# Designing a nanobody against ribosomal protein bL21

The target is large ribosomal subunit protein bL21 from Granulibacter bethesdensis.

Target sequence: MFAVIRTGGKQYRVTPNAVLKVEKLEAEPGSTITFTDVLAVGGEGNLTIGAPVVAGASVTATVIAQDRLDKIVVFKKRRRQNSRRKNGHRQHVTVLRVGDIVAA

Starting nanobody, numbered sequentially along the chain: EVQLQASGGGLVQAGGSLRLSCAASGRTSSILVMAWFRQAPGKEREFVTAITTADGFTSYTDSVKGRFTISRDNAKNTVYLEMNSLKPEDTAVYYCATATPGEVLDMDNARDYDYWGQGTQVTVSS

In silico complex, binder last:
Amino acid sequence: MFAVIRTGGKQYRVTPNAVLKVEKLEAEPGSTITFTDVLAVGGEGNLTIGAPVVAGASVTATVIAQDRLDKIVVFKKRRRQNSRRKNGHRQHVTVLRVGDIVAA
Amino acid sequence: EVQLQASGGGLVQAGGSLRLSCAASGRTSSILVMAWFRQAPGKEREFVTAITTADGFTSYTDSVKGRFTISRDNAKNTVYLEMNSLKPEDTAVYYCATATPGEVLDMDNARDYDYWGQGTQVTVSS
Repeated sequence: MFAVIRTGGKQYRVTPNAVLKVEKLEAEPGSTITFTDVLAVGGEGNLTIGAPVVAGASVTATVIAQDRLDKIVVFKKRRRQNSRRKNGHRQHVTVLRVGDIVAA
Repeated sequence: EVQLQASGGGLVQAGGSLRLSCAASGRTSSILVMAWFRQAPGKEREFVTAITTADGFTSYTDSVKGRFTISRDNAKNTVYLEMNSLKPEDTAVYYCATATPGEVLDMDNARDYDYWGQGTQVTVSS
């Protein structure tokens, strides 16, 4: 069974126990988040596509980390220090582990 | 780049035990999951177990639950597979694998793993 969820302006095709990185969510590690923005649910020869969401469907996930990802930045030719540094702005992400997918 | 070195395989009698290890080196700070897969003669590579690096969540295929234990030494970037109550069906080449940056990773899907060790042979005789 899989679901397509939307969060942070992106879509993710997930299965139970998948690990995913999403735009930061306000939740502490160890807590559970429920996604109701479910665009599709499928598996075992079945597919339900939302218009735009599948009413009654949900996906739970456990927050396993609140991490910053290094952002790849274009090196700018400047004084000596900048040519040795790749750490620019870090994007904040939430690492999740998917739990249950409820079809409806 | 991540490099993986698997070791600890060998020949063991049914009911016996083995401990496998997999040491990761290189760019290990972005590893999200470390896993063991196995491939028996004439079969496709199958998922055995995985552990997440952030919170230590473990997952096992049904046939090894209660007999195998995955653990991780965070300081050494090394995972271990303790295999107990071994059966002839456990005979396979065991591979360790890691996954690094990506938006979605299915822990039991070999295609989602970026780096693979060379494997270590485990043979369980009856």

Every structure and effect on binding here is a prediction model's best guess, and none has been measured.

## The CDR3 loop and its CDR2 neighbours

Problem: What does G102->R, in the binder's CDR3, do to the starting design?

Solution: Predicted binding is improved. G102 only grazes target K21, while arginine brushes both L20 and K21, and the binder's V104 now rests against target L20. Arginine is less flexible in its backbone than glycine, so it may help by steadying the loop. This design becomes the running best.

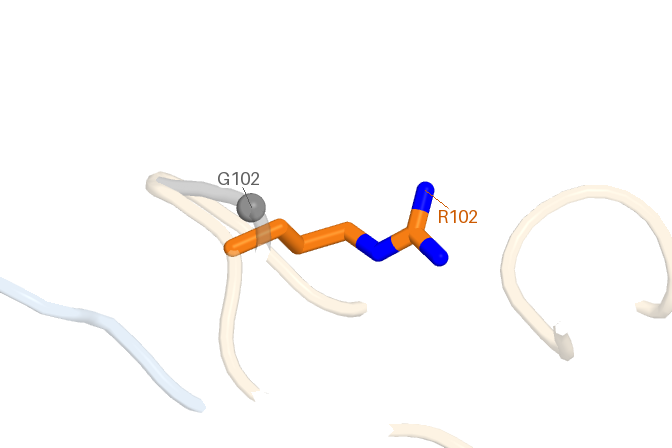
G102->R, with the old side chain gray and the new one orange; target residues, blue in close-ups, are too distant to be drawn here. Only one of the repeated predictions is pictured each time, with dashes for its possible hydrogen bonds; some don't hold up in repeat predictions, and the text doesn't count them.

Problem: How does the binder respond to F57->Y in CDR2 together with R102->D?

Solution: Predicted binding is sharply reduced. Tyrosine keeps the phenylalanine's contacts with target N17 and R97 and adds a hydrogen bond to N17, while D102 retains only a faint touch on target K21. Reversing the charge at 102 may outweigh the new bond, but this round cannot separate the changes. Both are dropped.

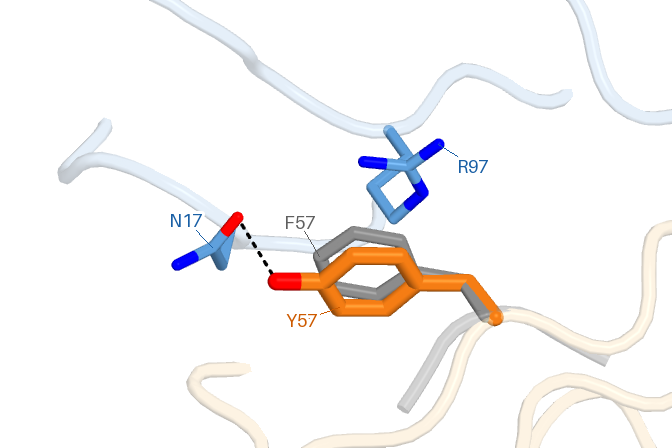
F57->Y beside target N17 and R97.

Problem: What happens with S59->N in CDR2 and E103->D in CDR3?

Solution: The pair is computed to be favorable. Binder position 59 skims target N17 before and after. D103 preserves the glutamate's salt bridge to target K10 and backbone hydrogen bond to K21, and also lies against Y12. The shorter acid may fit more snugly, although neither change is tested alone. Both join the running best.

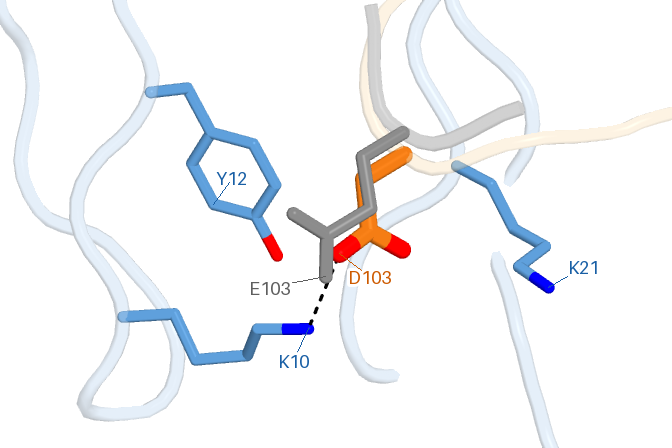
E103->D with target K10, Y12 and K21.

Problem: What if CDR3 exchanges two charged residues through R102->Y and D103->L?

Solution: This is predicted to be very harmful. L103 keeps the backbone bond to target K21 but loses the K10 salt bridge and the Y12 contact, and Y102 grazes only K21. New contacts elsewhere, including a salt bridge from binder R27 to target D70, do not compensate. Losing the acid is a plausible cause, though losing arginine could matter too. Neither change is kept.

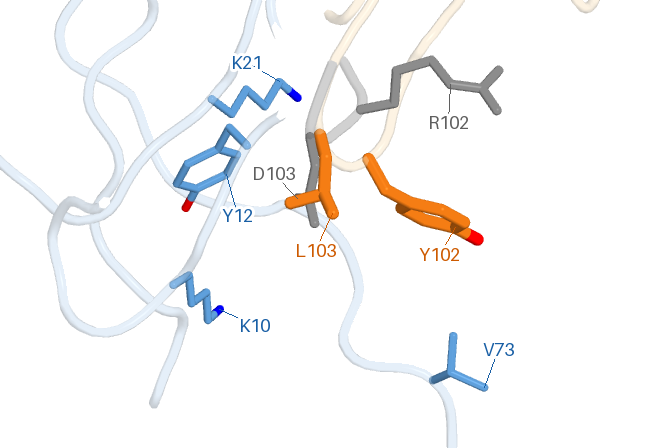
D103->L and R102->Y with target K10, Y12, K21 and V73.

Problem: How does P101->L, one step earlier in CDR3, fare?

Solution: Predicted binding is greatly reduced, so proline stays. P101 sits against target L69, whereas leucine meets K21 instead. Proline's ring restricts the backbone, and the loop may depend on that restraint to present the residues that follow.

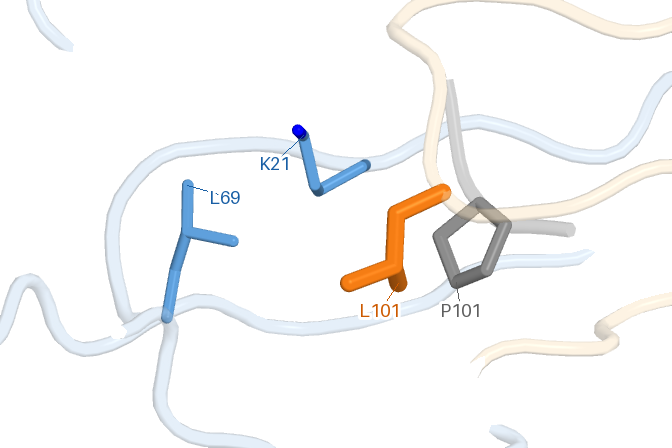
P101->L with target K21 and L69.

Problem: What comes of moving a side-chain branch with L105->I in CDR3?

Solution: Predicted binding is essentially unchanged. Either residue lies against target V19 and forms a backbone hydrogen bond with it, although binder L32 loses contact with target V95 in the variant. A hydrophobic residue of the same size seems acceptable here. With no clear gain, the running best keeps leucine.

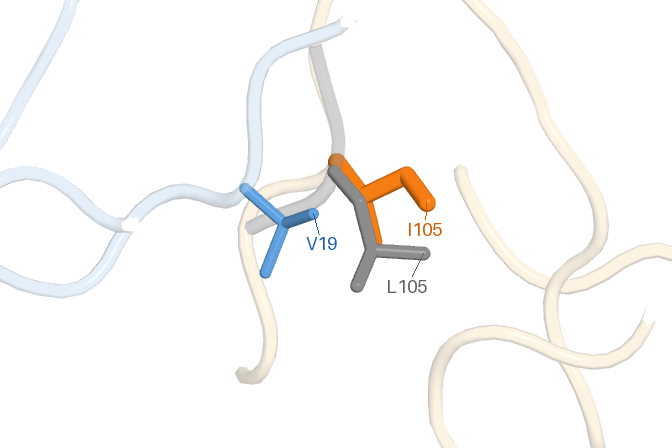
L105->I beside target V19.

Problem: What does the binder change R102->N do by itself?

Solution: It is computed to be strongly unfavorable. Arginine lightly touches target V19, L20 and K21, while asparagine finds no lasting partner. Binder D103 also loses target K10 and Y12, and binder L32 loses target V95. Arginine is retained, and its value may lie in positioning its neighbours more than in its own contacts.

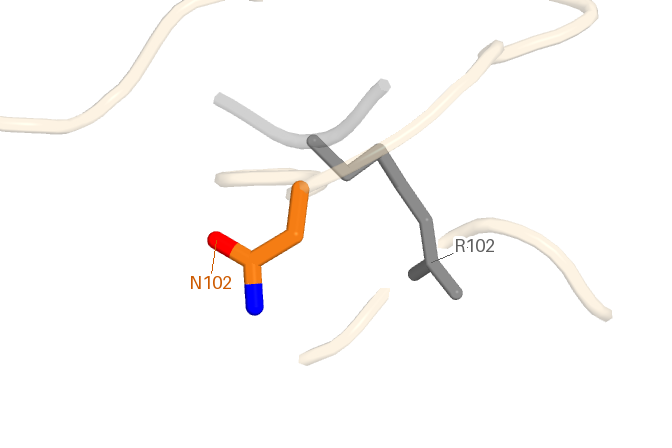
R102->N, with no target residue near enough to be drawn.

## CDR1 and the hydrophobic middle of CDR3

Problem: What follows when L32->D puts an acid into CDR1?

Solution: Predicted binding is much reduced. L32 nestles against target V19 and V95, and aspartate trades both for a salt bridge with K21. An exposed ion pair competes with water, so it probably cannot repay the lost hydrophobic contact. The change is discarded.

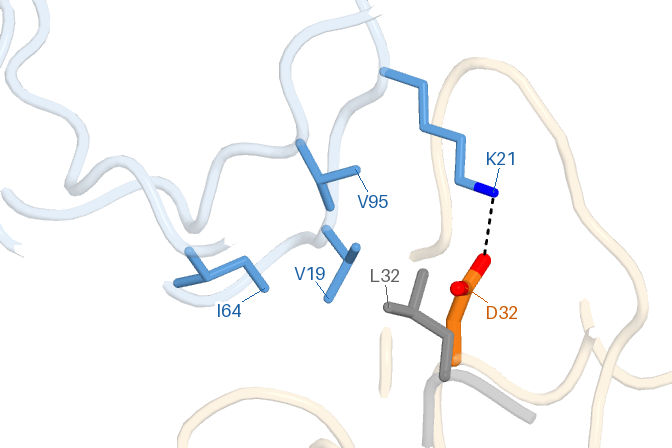
L32->D among target V19, K21, I64 and V95.

Problem: How do N59->T in CDR2 and V104->I in CDR3 perform together?

Solution: The combination is predicted to be very harmful and is set aside. T59 skims target N17 as asparagine does, and I104 keeps valine's partners, target Y12 and L20. Next door, however, binder D103 loses its salt bridge to target K10 and its contact with Y12. The larger residue at 104 may displace it, but this round alone cannot assign the blame.

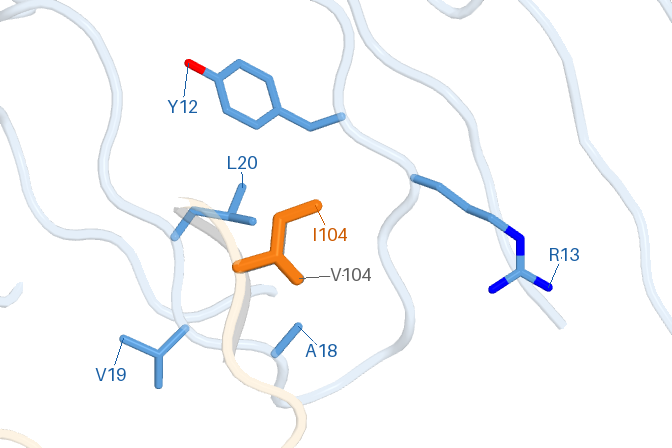
V104->I with target Y12, R13, A18, V19 and L20.

Problem: What about V104->L at the same binder position?

Solution: The change is computed to be highly unfavorable. Valine fits against target Y12 and L20, but with leucine the binder cannot be placed reliably, so there are no new contacts to interpret. The site may be too tight for a longer side chain, and valine stays.

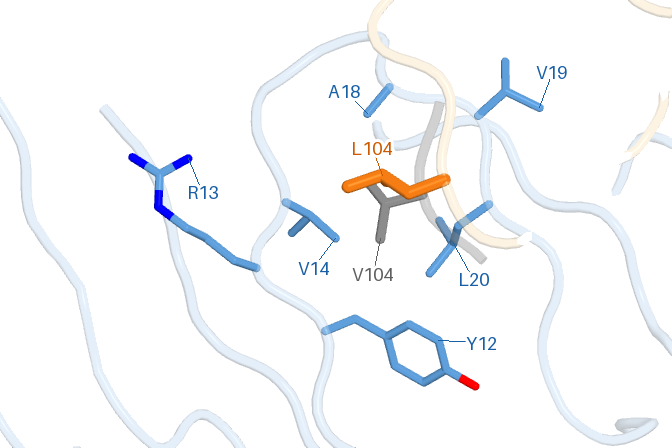
V104->L with target Y12, R13, V14, A18, V19 and L20.

## The CDR2 surface

Problem: What is the effect of replacing a CDR2 ring with an acid, F57->D?

Solution: Predicted binding is severely reduced. F57 leans on target N17 and R97, and the variant has no dependable modelled arrangement on the target. Although aspartate could in principle pair with arginine, this spot seems to prefer a broad aromatic face. The running best keeps F57.

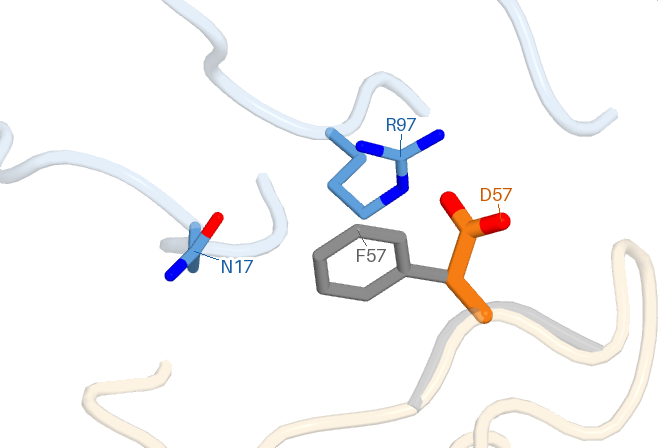
F57->D laid onto the earlier design's pose, with target N17 and R97.

Problem: How does T52->N, a swap between polar residues in CDR2, turn out?

Solution: It is predicted to be very harmful. T52 makes only glancing contact with target V19, yet asparagine leaves the binder's placement uncertain. So slight a contact does not explain the loss; perhaps the branched threonine supports the shape of CDR2. Threonine remains.

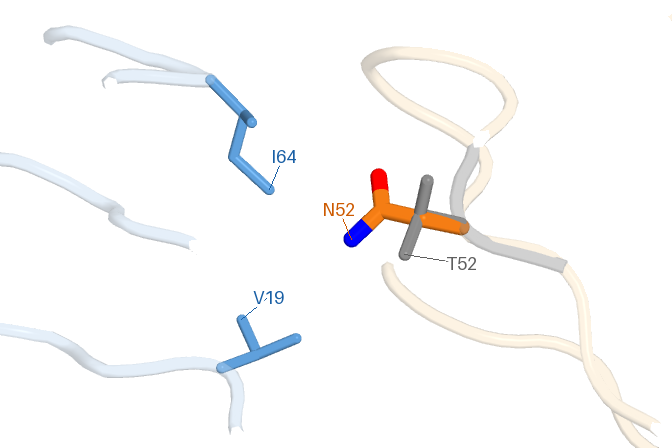
T52->N laid onto the earlier design's pose, with target V19 and I64.

## Packing across the three loops

Problem: What does V104->I do in CDR3 when binder N59 is left alone?

Solution: Predicted binding is again greatly reduced. Isoleucine still meets target Y12 and L20, but binder D103 loses Y12. This change is therefore enough to do the damage without N59->T. Both larger residues tried at 104 fare badly, suggesting that one extra carbon crowds the site, and V104 is kept.

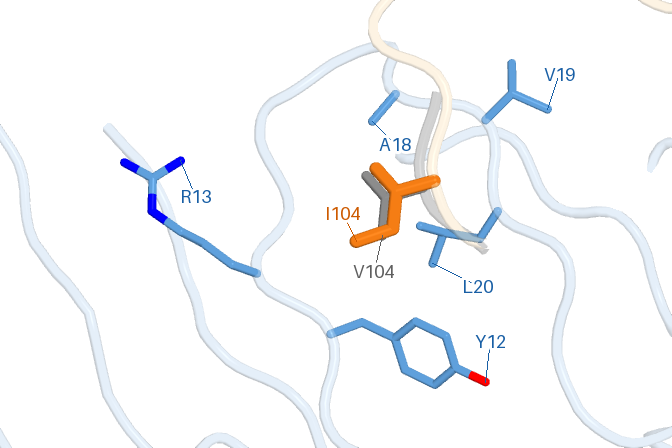
V104->I alone, with target Y12, R13, A18, V19 and L20.

Problem: What results from combining D55->G in CDR2 with P101->I in CDR3?

Solution: The pair is computed to be strongly unfavorable. Glycine gives up aspartate's contact with target I64 and its salt bridge to R97, while position 101 switches from target L69 to K21. Binder F57 shifts from target N17 toward T62 and I64, and binder D103 loses target Y12. The missing salt bridge, a looser CDR3 or both could be responsible. Neither change goes forward.

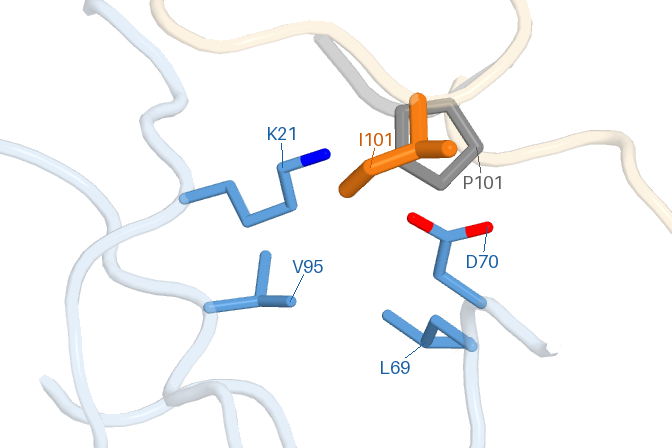
P101->I with target K21, L69, D70 and V95.

Problem: How does CDR3 take a large aromatic residue, L105->W?

Solution: Predicted binding is steeply reduced. Leucine holds target V19 through both packing and a backbone hydrogen bond, whereas tryptophan yields no trustworthy model of the complex. Since isoleucine is tolerated, excess bulk is a likely reason. L105 stays in place.

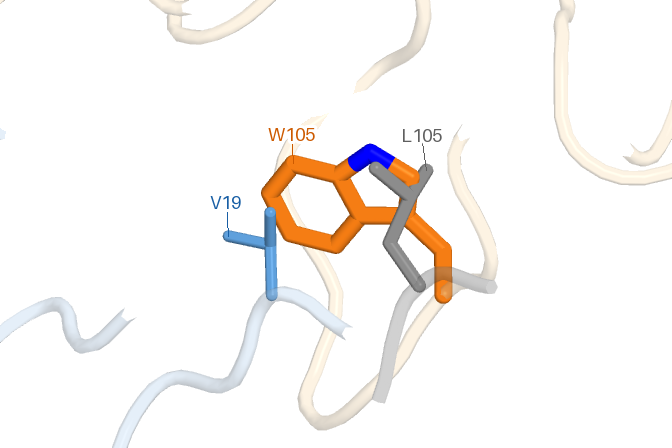
L105->W beside target V19.

Problem: What difference does L32->I make in CDR1?

Solution: The change is predicted to be helpful. Leucine contacts target V19 and V95, while isoleucine contacts I64 and V95. In CDR3, P101 now rests on target K21, and R102 gains a backbone hydrogen bond to it. The different branching may let both loops seat better while keeping the patch hydrophobic. I32 enters the running best.

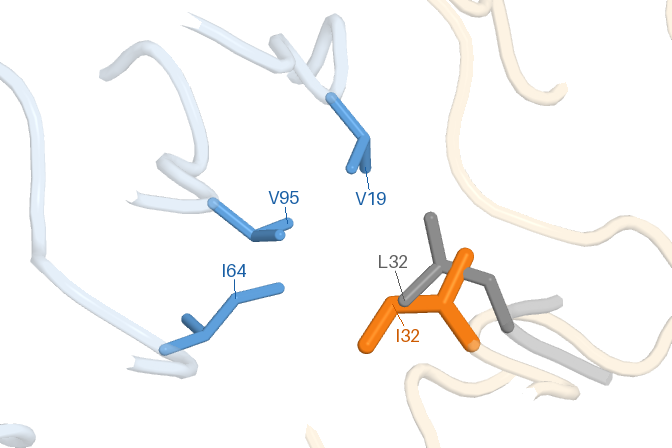
L32->I with target V19, I64 and V95.

Problem: Where do I32->A in CDR1 and L105->K in CDR3 lead?

Solution: Together they are computed to be highly unfavorable. I32 covers target I64 and V95 and L105 covers V19, but the variant settles into no reliable position. Alanine offers less hydrophobic surface and lysine brings a charge beside a valine, so either could be at fault. Both are rejected.

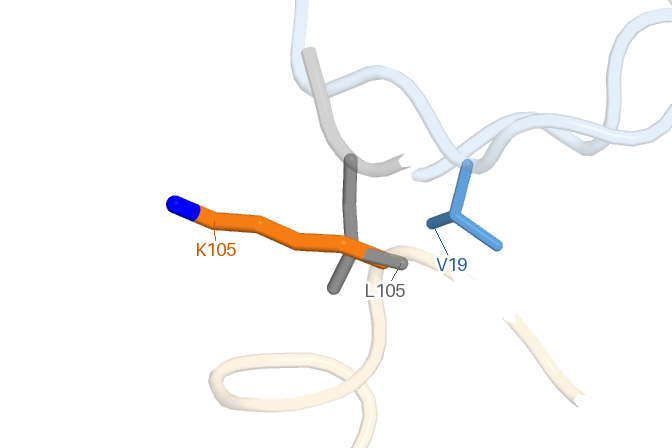
L105->K beside target V19.

## What bL21 wants from a binder

The best design overall carries L32->I, S59->N, G102->R and E103->D. Its predicted binding is greatly improved over the start, and its interface is modelled with confidence.

Final sequence: EVQLQASGGGLVQAGGSLRLSCAASGRTSSIIVMAWFRQAPGKEREFVTAITTADGFTNYTDSVKGRFTISRDNAKNTVYLEMNSLKPEDTAVYYCATATPRDVLDMDNARDYDYWGQGTQVTVSS

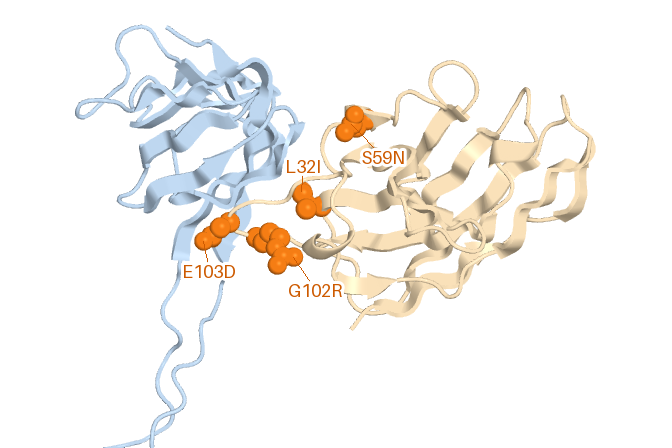
The whole final complex, with the target pale blue, the binder pale orange and the side chains that differ from the start as orange spheres.

The predictions favor a CDR3 that lies along a target strand, with binder R102 and D103 bonding backbone to backbone with target K21, and L105 with target V19. They favor proline at 101, arginine at 102, a short acid at 103 facing target K10, and a compact valine at 104 against target Y12 and L20. Leucine or isoleucine suits 105. Binder D106 bonds to target T15 and M107 covers target N17 and V19, though neither is varied.

In the other loops, the preferred design sets a branched hydrophobic residue, I32, against target I64 and V95. Binder A54 and D55 also meet target I64, D55 pairs with target R97, and the ring of F57 lies on target N17 and R97.

The predictions argue against extra bulk at 104, tryptophan at 105, acids at 32 or 57, and casual replacement of T52, P101 or R102, which seem to matter beyond their own contacts. They favor preserving the close fit of these loops over adding a hydrogen bond or salt bridge at its expense.